Nanobody mutations against a bacterial DUF5659 domain-containing protein

The target, a DUF5659 domain-containing protein: MAASSLETTDIFRGAFFMCMGGDLADIRFRTNGKQIATFSFTGEDLQKHDLAYRNGRALVNPLQFREALNHLRDILFERLRKQQSQRNEMRYDRKRKDKRHQAYSRY

The starting nanobody and first reference, numbered sequentially: QVQLQESGGGLVQPGGSLRLSCAASGFTSNIWMMRWYRQAPGEEREFVAFIFWRLGSANYADSVKGRFTISRDNGKNTLYLQMNSLKPEDTAVYFCVATDKSGNKSWGQGTQVTVSS

Predicted complex (target, then binder):
């Protein structure tokens, strides 16, 4: 049988799929005024796992869930950084006018 | 960028045991999880078990639960599959698969397990 696939914009649902052995296949962004990430997963029995999740019957190891969530967030932020860098390279004027305009991250 | 080499396959009688090994080399610091799959002739690959590399939590296909144990040794970068109470239907080529923290997969070449009287 062909591998099943599911998409979600819910990063917690995505982390659950990873705990069940799902593979992140892609992250797709929509830019209609704000960044919305859609996570695509493939794996064994994803539809059954998703049903358990949606019905409130999913069980996970909480440490593994935390690690999966952190992992998915790290991938997301890496993809966002690449996208932002590409966008910044396309801006031709603003970077030349003020070096102090670069954002300073408190974190 | 991870290279995988399986070993430990062979011929065994029903009820016997084997231990498979999968040695990982290359960029092993990025391993997220590892899996065993198996493939019998004329059939699609079948999931057997997976283990998350850092925490060691594991899961199994129903068909092997209670008989097979997946484990790893982070110090040796080696994945194991202890197979007990082997049955003829466990006959297959067994593949080791690593998924890294970027989602990239690496496959081993496989090791043959044959369970026959």
């Amino acid at each position: 049988m062909a591998a099943s696939s599911l998409e979600t914009t819910d990063i917690f649902r995505g982390a659950f799929f990873m705990c069940m052995g799902g593979d992140l296949a892609d992250i797709r962004f929509r830019t209609n005024g704000k960044q919305i990430a859609t996570f695509s997963f493939t794996g064994e029995d994803l539809q059954k796992h998703d049903l358990a999740y949606r019905n409130g019957r999913a069980l996970v190891n909480p440490l593994q869930f935390r690690e999966a969530l952190n992992h998915l967030r790290d991938i997301l932020f890496e993809r966002l950084r690449k996208q932002q860098s590409q966008r910044n390279e396309m801006r031709y004027d603003r970077k030349r006018k003020d070096k102090r305009h670069q954002a300073y991250s408190r974190y | 960028q991870v290279q995988l080499q399986e070993s430990g396959g062979g011929l065994v009688q029903p009820g016997g045991s084997l231990r498979l090994s999968c040695a990982a080399s290359g960029f092993t610091s990025n391993i997220w999880m590892m899996r065993w799959y198996r493939q019998a002739p004329g059939e699609e690959r079948e999931f057997v078990a997976f283990i998350f590399w850092r925490l060691g939590s594991a899961n199994y296909a129903d068909s092997v639960k209670g008989r097979f144990t997946i484990s790893r040794d982070n110090g040796k970068n080696t994945l194991y599959l202890q197979m007990n109470s082997l049955k003829p239907e466990d006959t297959a080529v067994y593949f080791c698969v690593a998924t890294d923290k970027s989602g990239n997969k690496s496959w081993g070449q496989g090791t043959q397990v044959t369970v026959s009287s």

All structures and binding effects here come from computer modelling, not from experiment.

What does R35N/F50K, in CDR1 and CDR2, do to the nanobody?

Prediction: Predicted affinity falls sharply, and the mutant cannot be placed reliably. In the reference, Arg35 forms a salt bridge with target Asp23 and a hydrogen bond to the Gly21 backbone, while Phe50 rests against target Met20 and Gly21. Removing both a charge partner and an aromatic surface may be too much.

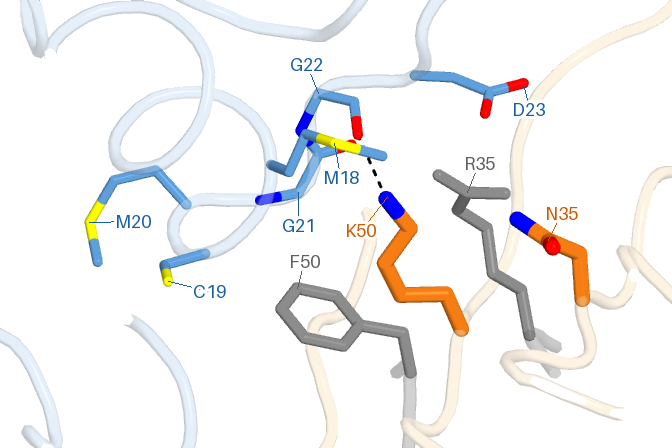
R35N/F50K beside target Met20, Gly21 and Asp23, with old side chains gray, new ones orange and target residues blue. Throughout, dashed lines are the polar contacts of just the one model drawn; the discussion ignores those that don't recur across predictions.

How does F50E/R54I/K105R fare?

Prediction: It is predicted to bind far more weakly, with no dependable pose. The mutations replace the Phe50 ring with an acid, remove the charge that pairs Arg54 with target Glu67, and alter Lys105, a partner of target Asp23. Their effects cannot be separated.

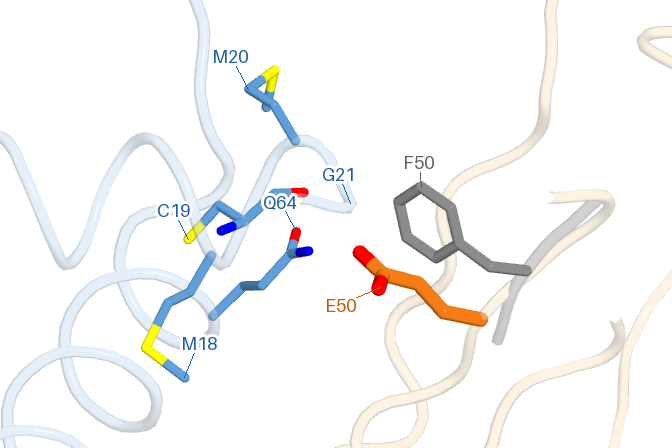
F50E near target Cys19, Met20 and Gly21.

What happens with F52V/R54K/K101R?

Prediction: There is a large fall in predicted affinity. Phe52 lay against target Cys19 and Gln64, whereas valine only grazes Gln64. Lys54 keeps the charge but not the salt bridge to target Glu67, and Arg101 just brushes target His71, where lysine sat closely.

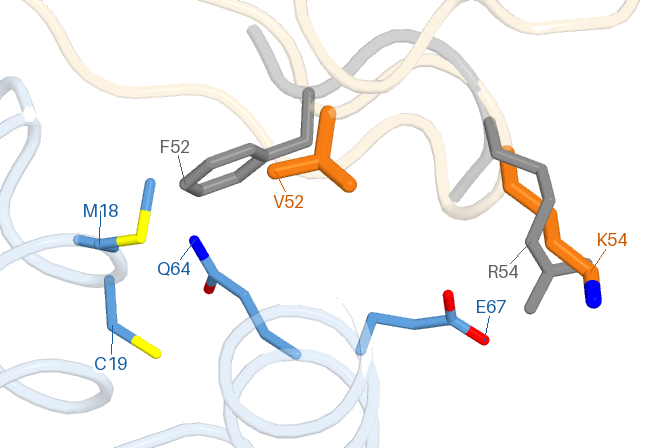
F52V/R54K with target Cys19, Gln64 and Glu67.

And F52V alone, in CDR2?

Prediction: This mutant is predicted to bind more weakly. Valine still meets target Gln64 but loses Cys19, suggesting that it is too short to fill the space of the ring.

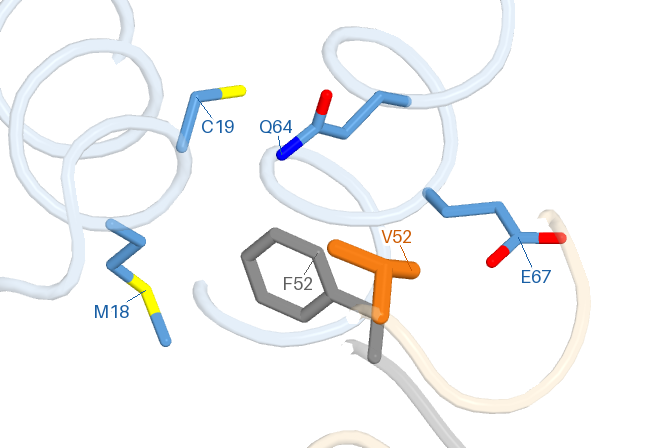
F52V with target Cys19 and Gln64.

What about F52L/L55R/S57T, all in CDR2?

Prediction: Predicted affinity falls. Leu52 preserves the contacts with target Cys19 and Gln64, and Thr57 retains serine's hydrogen bond to Gln64. Leu55 covered target Leu63, Gln64 and Glu67, but arginine keeps only Leu63, a possible though untested cause.

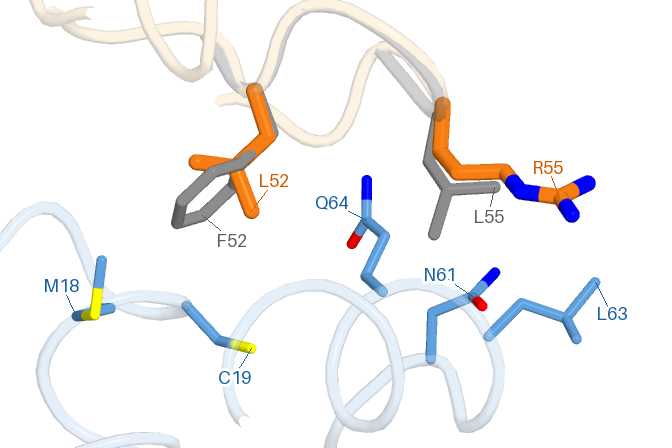
F52L/L55R near target Cys19, Leu63 and Gln64, with the old binder overlaid on the new pose.

How does K101L in CDR3 compare?

Prediction: Predicted affinity is essentially unchanged, and the reference stays. Leucine lies against target His71 as lysine did, and its backbone adds a hydrogen bond to that residue. The positive charge appears dispensable here.

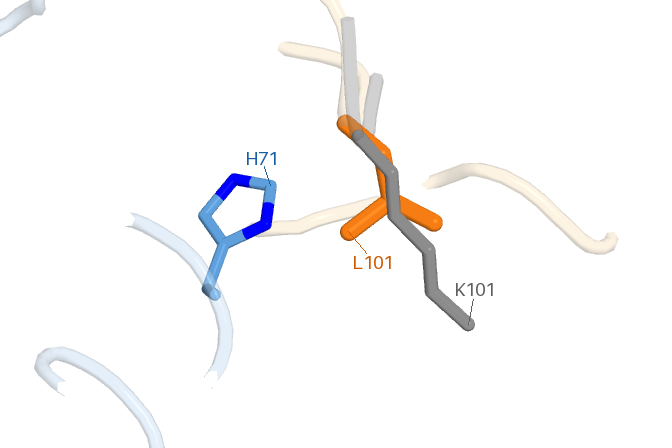
K101L beside target His71.

What comes of F52L/K101R?

Prediction: The pair is predicted to bind more weakly. Leu52 maintains the contacts with target Cys19 and Gln64, and Arg101 adds a hydrogen bond to target His71. The cost may lie elsewhere, as Arg35 loses its bond to the target's Gly21 backbone and Leu55 leaves target Glu67.

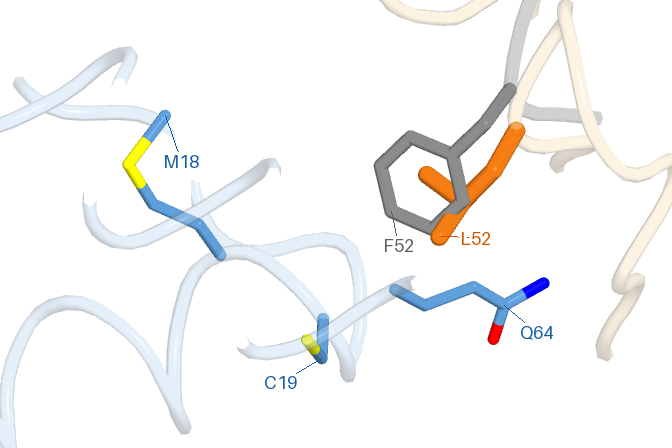
F52L with target Met18, Cys19 and Gln64.

What is the effect of W32F in CDR1?

Prediction: Predicted affinity rises, and this mutant becomes the reference. The smaller ring keeps tryptophan's contacts with target Met18, Glu67 and His71 but gives up Ala68. Nearby, Arg35 settles against target Asp23 and moves its hydrogen bond from the Gly21 backbone to that of Gly22. The gain may reflect this reseating, though the contacts give no clear explanation.

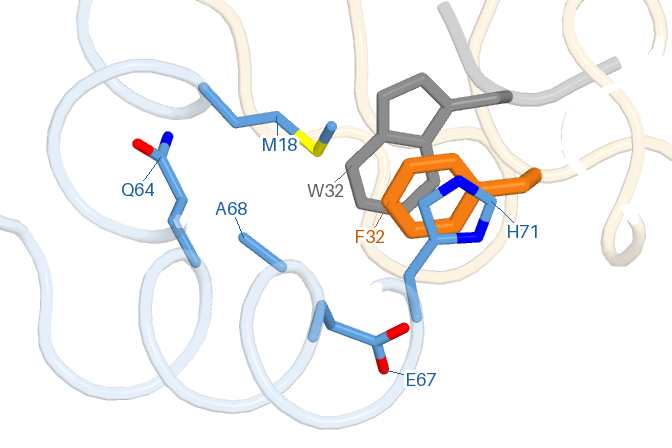
W32F among target Met18, Glu67, Ala68 and His71.

How does N59Y/G103F, in CDR2 and CDR3, perform?

Prediction: Modelled binding is much weaker. Asn59 made hydrogen bonds to the target's Cys19 backbone and Gln64, and tyrosine makes only glancing contacts. Phe103 reaches target Met18, Leu24 and Ile75, far beyond glycine's light touch. That added hydrophobic contact does not rescue the pair, perhaps because the bulk disturbs the fit.

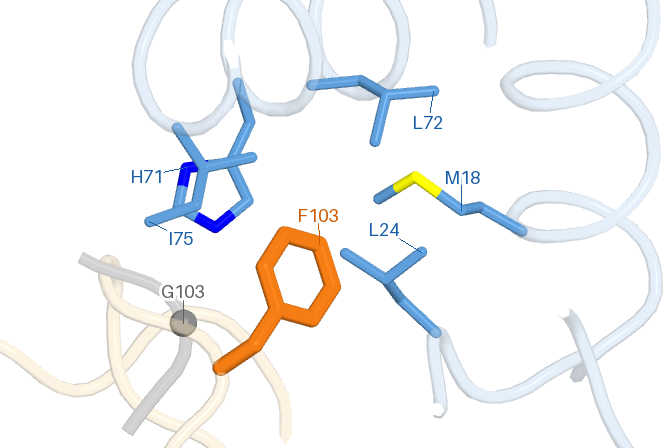
G103F near target Met18, Leu24 and Ile75.

Where does F52L/A58S leave the design?

Prediction: It is predicted to bind more tightly, and both mutations carry forward. Leu52 lies against target Gln64 and Glu67, as Phe52 does in the reference. The backbone of Ser58 hydrogen-bonds to Gln64, which alanine only skimmed, and Phe50 also moves against Gln64. A closer fit of CDR2 may explain the gain, but neither mutation can take sole credit, and F52L also appeared in mutants that fared worse.

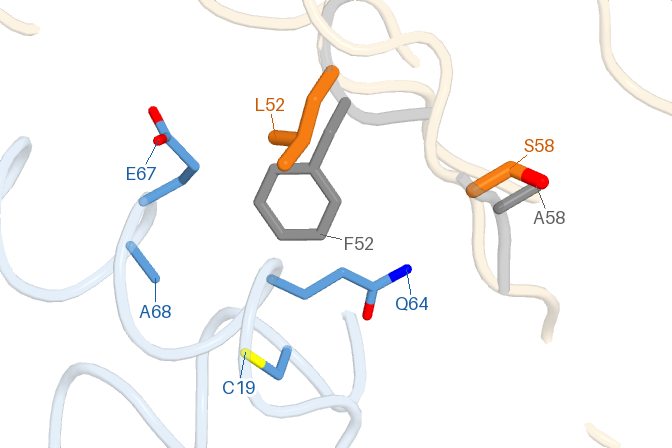
F52L/A58S beside target Gln64 and Glu67.

What does S102L do in CDR3?

Prediction: Predicted affinity holds steady, so serine is kept. Its hydrogen bond to target Glu78 gives way to leucine's nonpolar contact with the same residue, apparently an even trade.

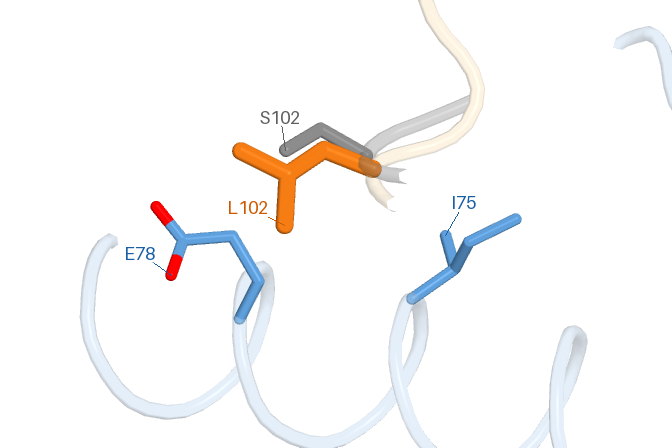
S102L near target Ile75 and Glu78.

What about F32M/S58D/D100G, spread over the three CDRs?

Prediction: Predicted affinity drops steeply, and no trustworthy complex emerges. Phe32 lay against target Glu67 and His71, Ser58 bonded to target Gln64, and Asp100 was at the fringe of His71. Losing the ring, adding an acid or loosening CDR3 could each contribute.

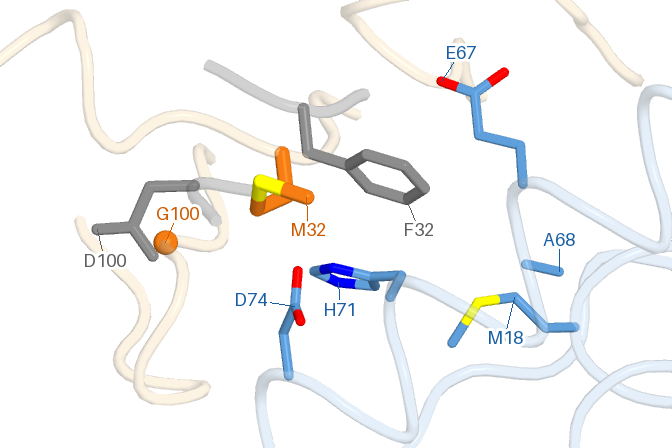
F32M/D100G near target Glu67, His71 and Asp74.

How does F50S fare by itself?

Prediction: The mutant is predicted to bind much more weakly. Phe50 sat against target Cys19 and Gln64, while serine only skims target Gly21. Ser58 also loses its bond to Gln64, suggesting that the ring both fills space and supports the rest of CDR2.

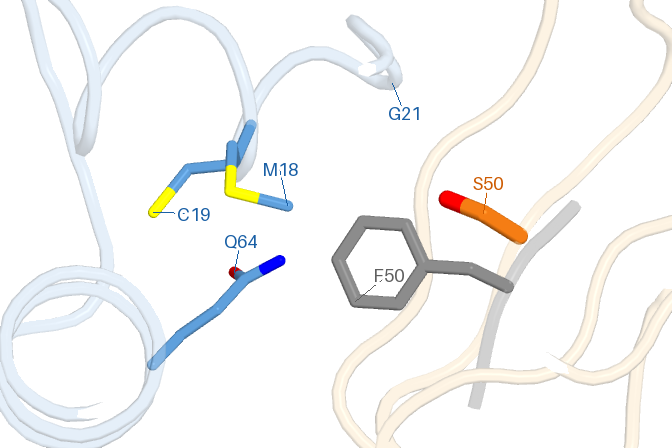
F50S with target Cys19, Gly21 and Gln64.

What follows from F32N/F50V?

Prediction: Predicted affinity falls a long way, and the pose becomes uncertain. The ring beside target Glu67 and His71 is removed along with the one beside Cys19 and Gln64. These smaller side chains probably cannot cover the same surface.

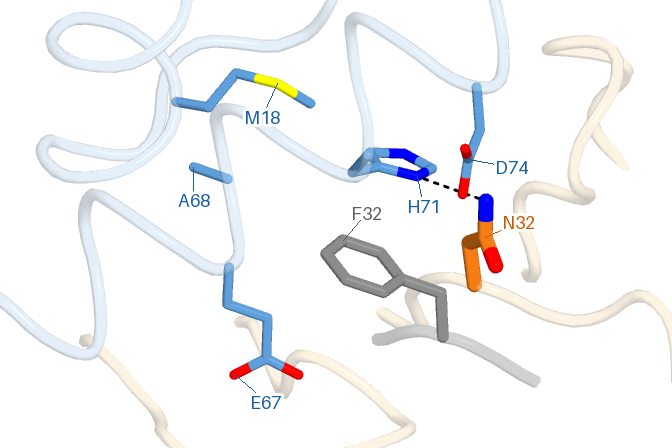
F32N near target Met18, Glu67 and His71.

What happens with F32W/R35K/T99L, in CDR1 and CDR3?

Prediction: Predicted affinity rises, making this the new reference. The restored Trp32 covers target Met18, Ala68 and His71, where phenylalanine met Glu67 and His71. Lys35 keeps the salt bridge to target Asp23 and adds hydrogen bonds to the Gly21 and Gly22 backbone, whose carbonyls suit its amino group. Framework Tyr37 gains a bond to Asp23 too. Leu99 has no lasting target contact, and threonine had little. Since W32F helped earlier, the preferred ring may depend on its neighbours, but no mutation is isolated here.

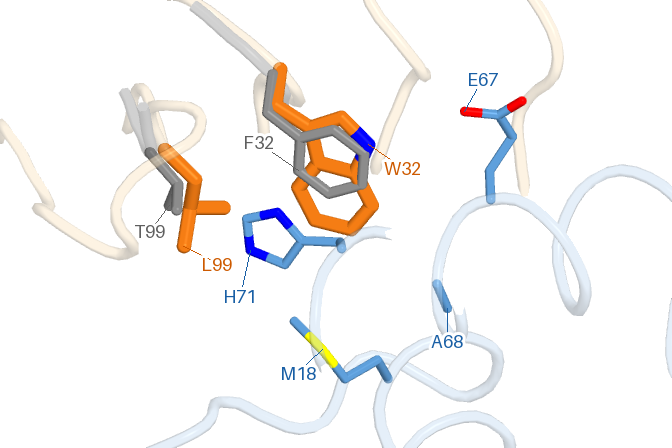
F32W/T99L near target Met18, Ala68 and His71.

How does L55H/N59F in CDR2 compare?

Prediction: Predicted affinity is about the same, and neither mutation is kept. His55 preserves leucine's contacts with target Leu63 and Glu67 and adds a hydrogen bond to Glu67. Phe59 exchanges asparagine's bond to the target's Cys19 backbone for contact with Met20. The changes may each be neutral or may cancel.

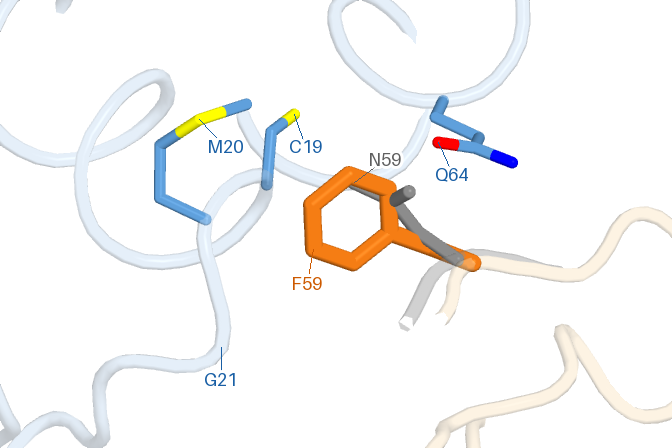
N59F beside target Cys19 and Met20.

And L55G/S58T, in the same loop?

Prediction: This pair is predicted to bind far more weakly. Thr58 retains the backbone bond to target Gln64, but glycine has no side chain to replace Leu55 against target Leu63 and Glu67. That gap, with added loop flexibility, is the likelier cause.

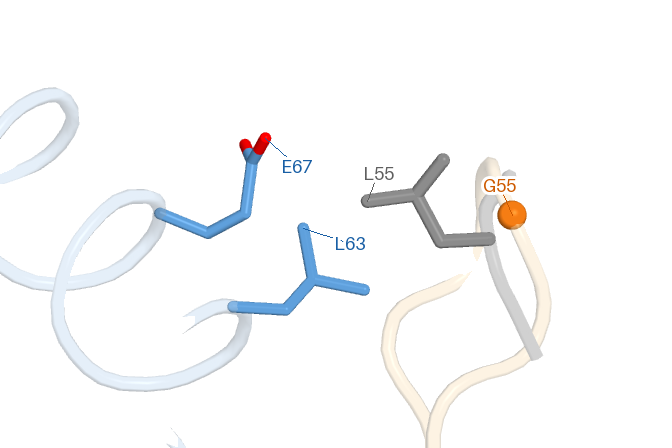
L55G with target Leu63 and Glu67.

What is the result of F50H/S57Y?

Prediction: A steep fall in predicted affinity follows. His50 stays against target Cys19 and now hydrogen-bonds to Gln64, while Tyr57 trades serine's bond to Gln64 for contact with target Asn61, Leu63 and Gln64. Leu55 loses Leu63 and Ser58 loses its bond, so tyrosine may crowd the loop, or histidine may be too polar.

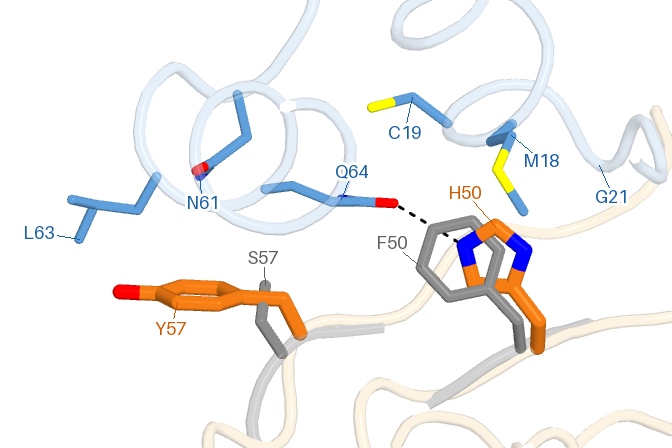
F50H/S57Y among target Cys19, Asn61, Leu63 and Gln64.

What does K35T do in CDR1?

Prediction: Predicted affinity falls sharply, and the model finds no convincing placement. Lys35 reached target Asp23 and the Gly21 and Gly22 backbone. Short, neutral threonine is unlikely to replace those bonds, which points to this position as an anchor.

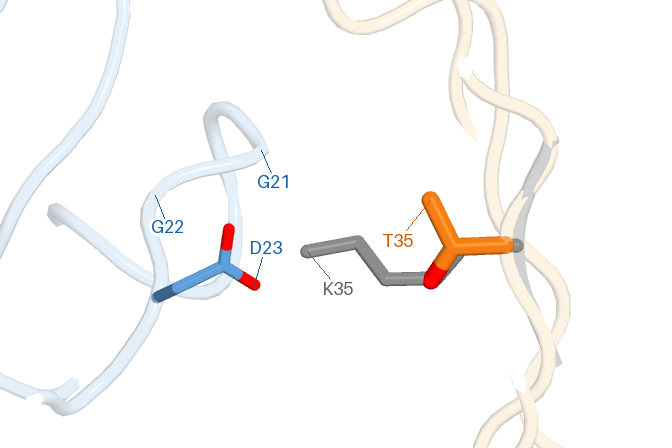
K35T beside target Gly21, Gly22 and Asp23, with the mutant overlaid on the earlier design's pose.

The best design overall is the reference reached with F32W/R35K/T99L. It differs from the start by R35K/F52L/A58S/T99L, has a confidently modelled interface and is predicted to bind far more tightly.

Its sequence: QVQLQESGGGLVQPGGSLRLSCAASGFTSNIWMMKWYRQAPGEEREFVAFILWRLGSSNYADSVKGRFTISRDNGKNTLYLQMNSLKPEDTAVYFCVALDKSGNKSWGQGTQVTVSS

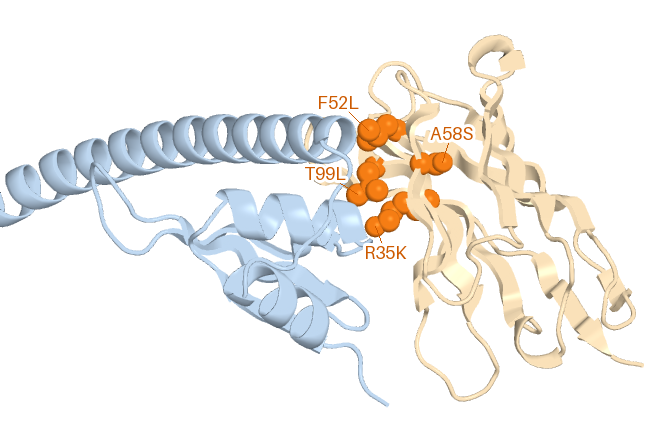
The final complex, with the target pale blue, the binder pale orange and side chains that differ from the start as orange spheres.

What does this target want from a binder?

The predictions favor a long, positively charged side chain at binder position 35, facing target Asp23 and the Gly21 and Gly22 backbone, with Tyr37 and Lys105 also engaging Asp23. They favor aromatic rings at position 32, against target Met18 and His71, and at position 50, against target Cys19 and Gln64. The rest of CDR2 does well with Leu52 and Leu55 along target Leu63, Gln64 and Glu67, and small Ser57 and Ser58 bonding to Gln64. Positions 101 and 102 appear more tolerant, each accepting leucine.

The predictions most directly argue against a short, neutral residue at 35, a small polar one at 50 and valine at 52. Combined mutants also cast doubt on nonaromatic residues at 32, glycine at 55 and bulky rings at 57 or 103, where added contacts do not bring tighter predicted binding.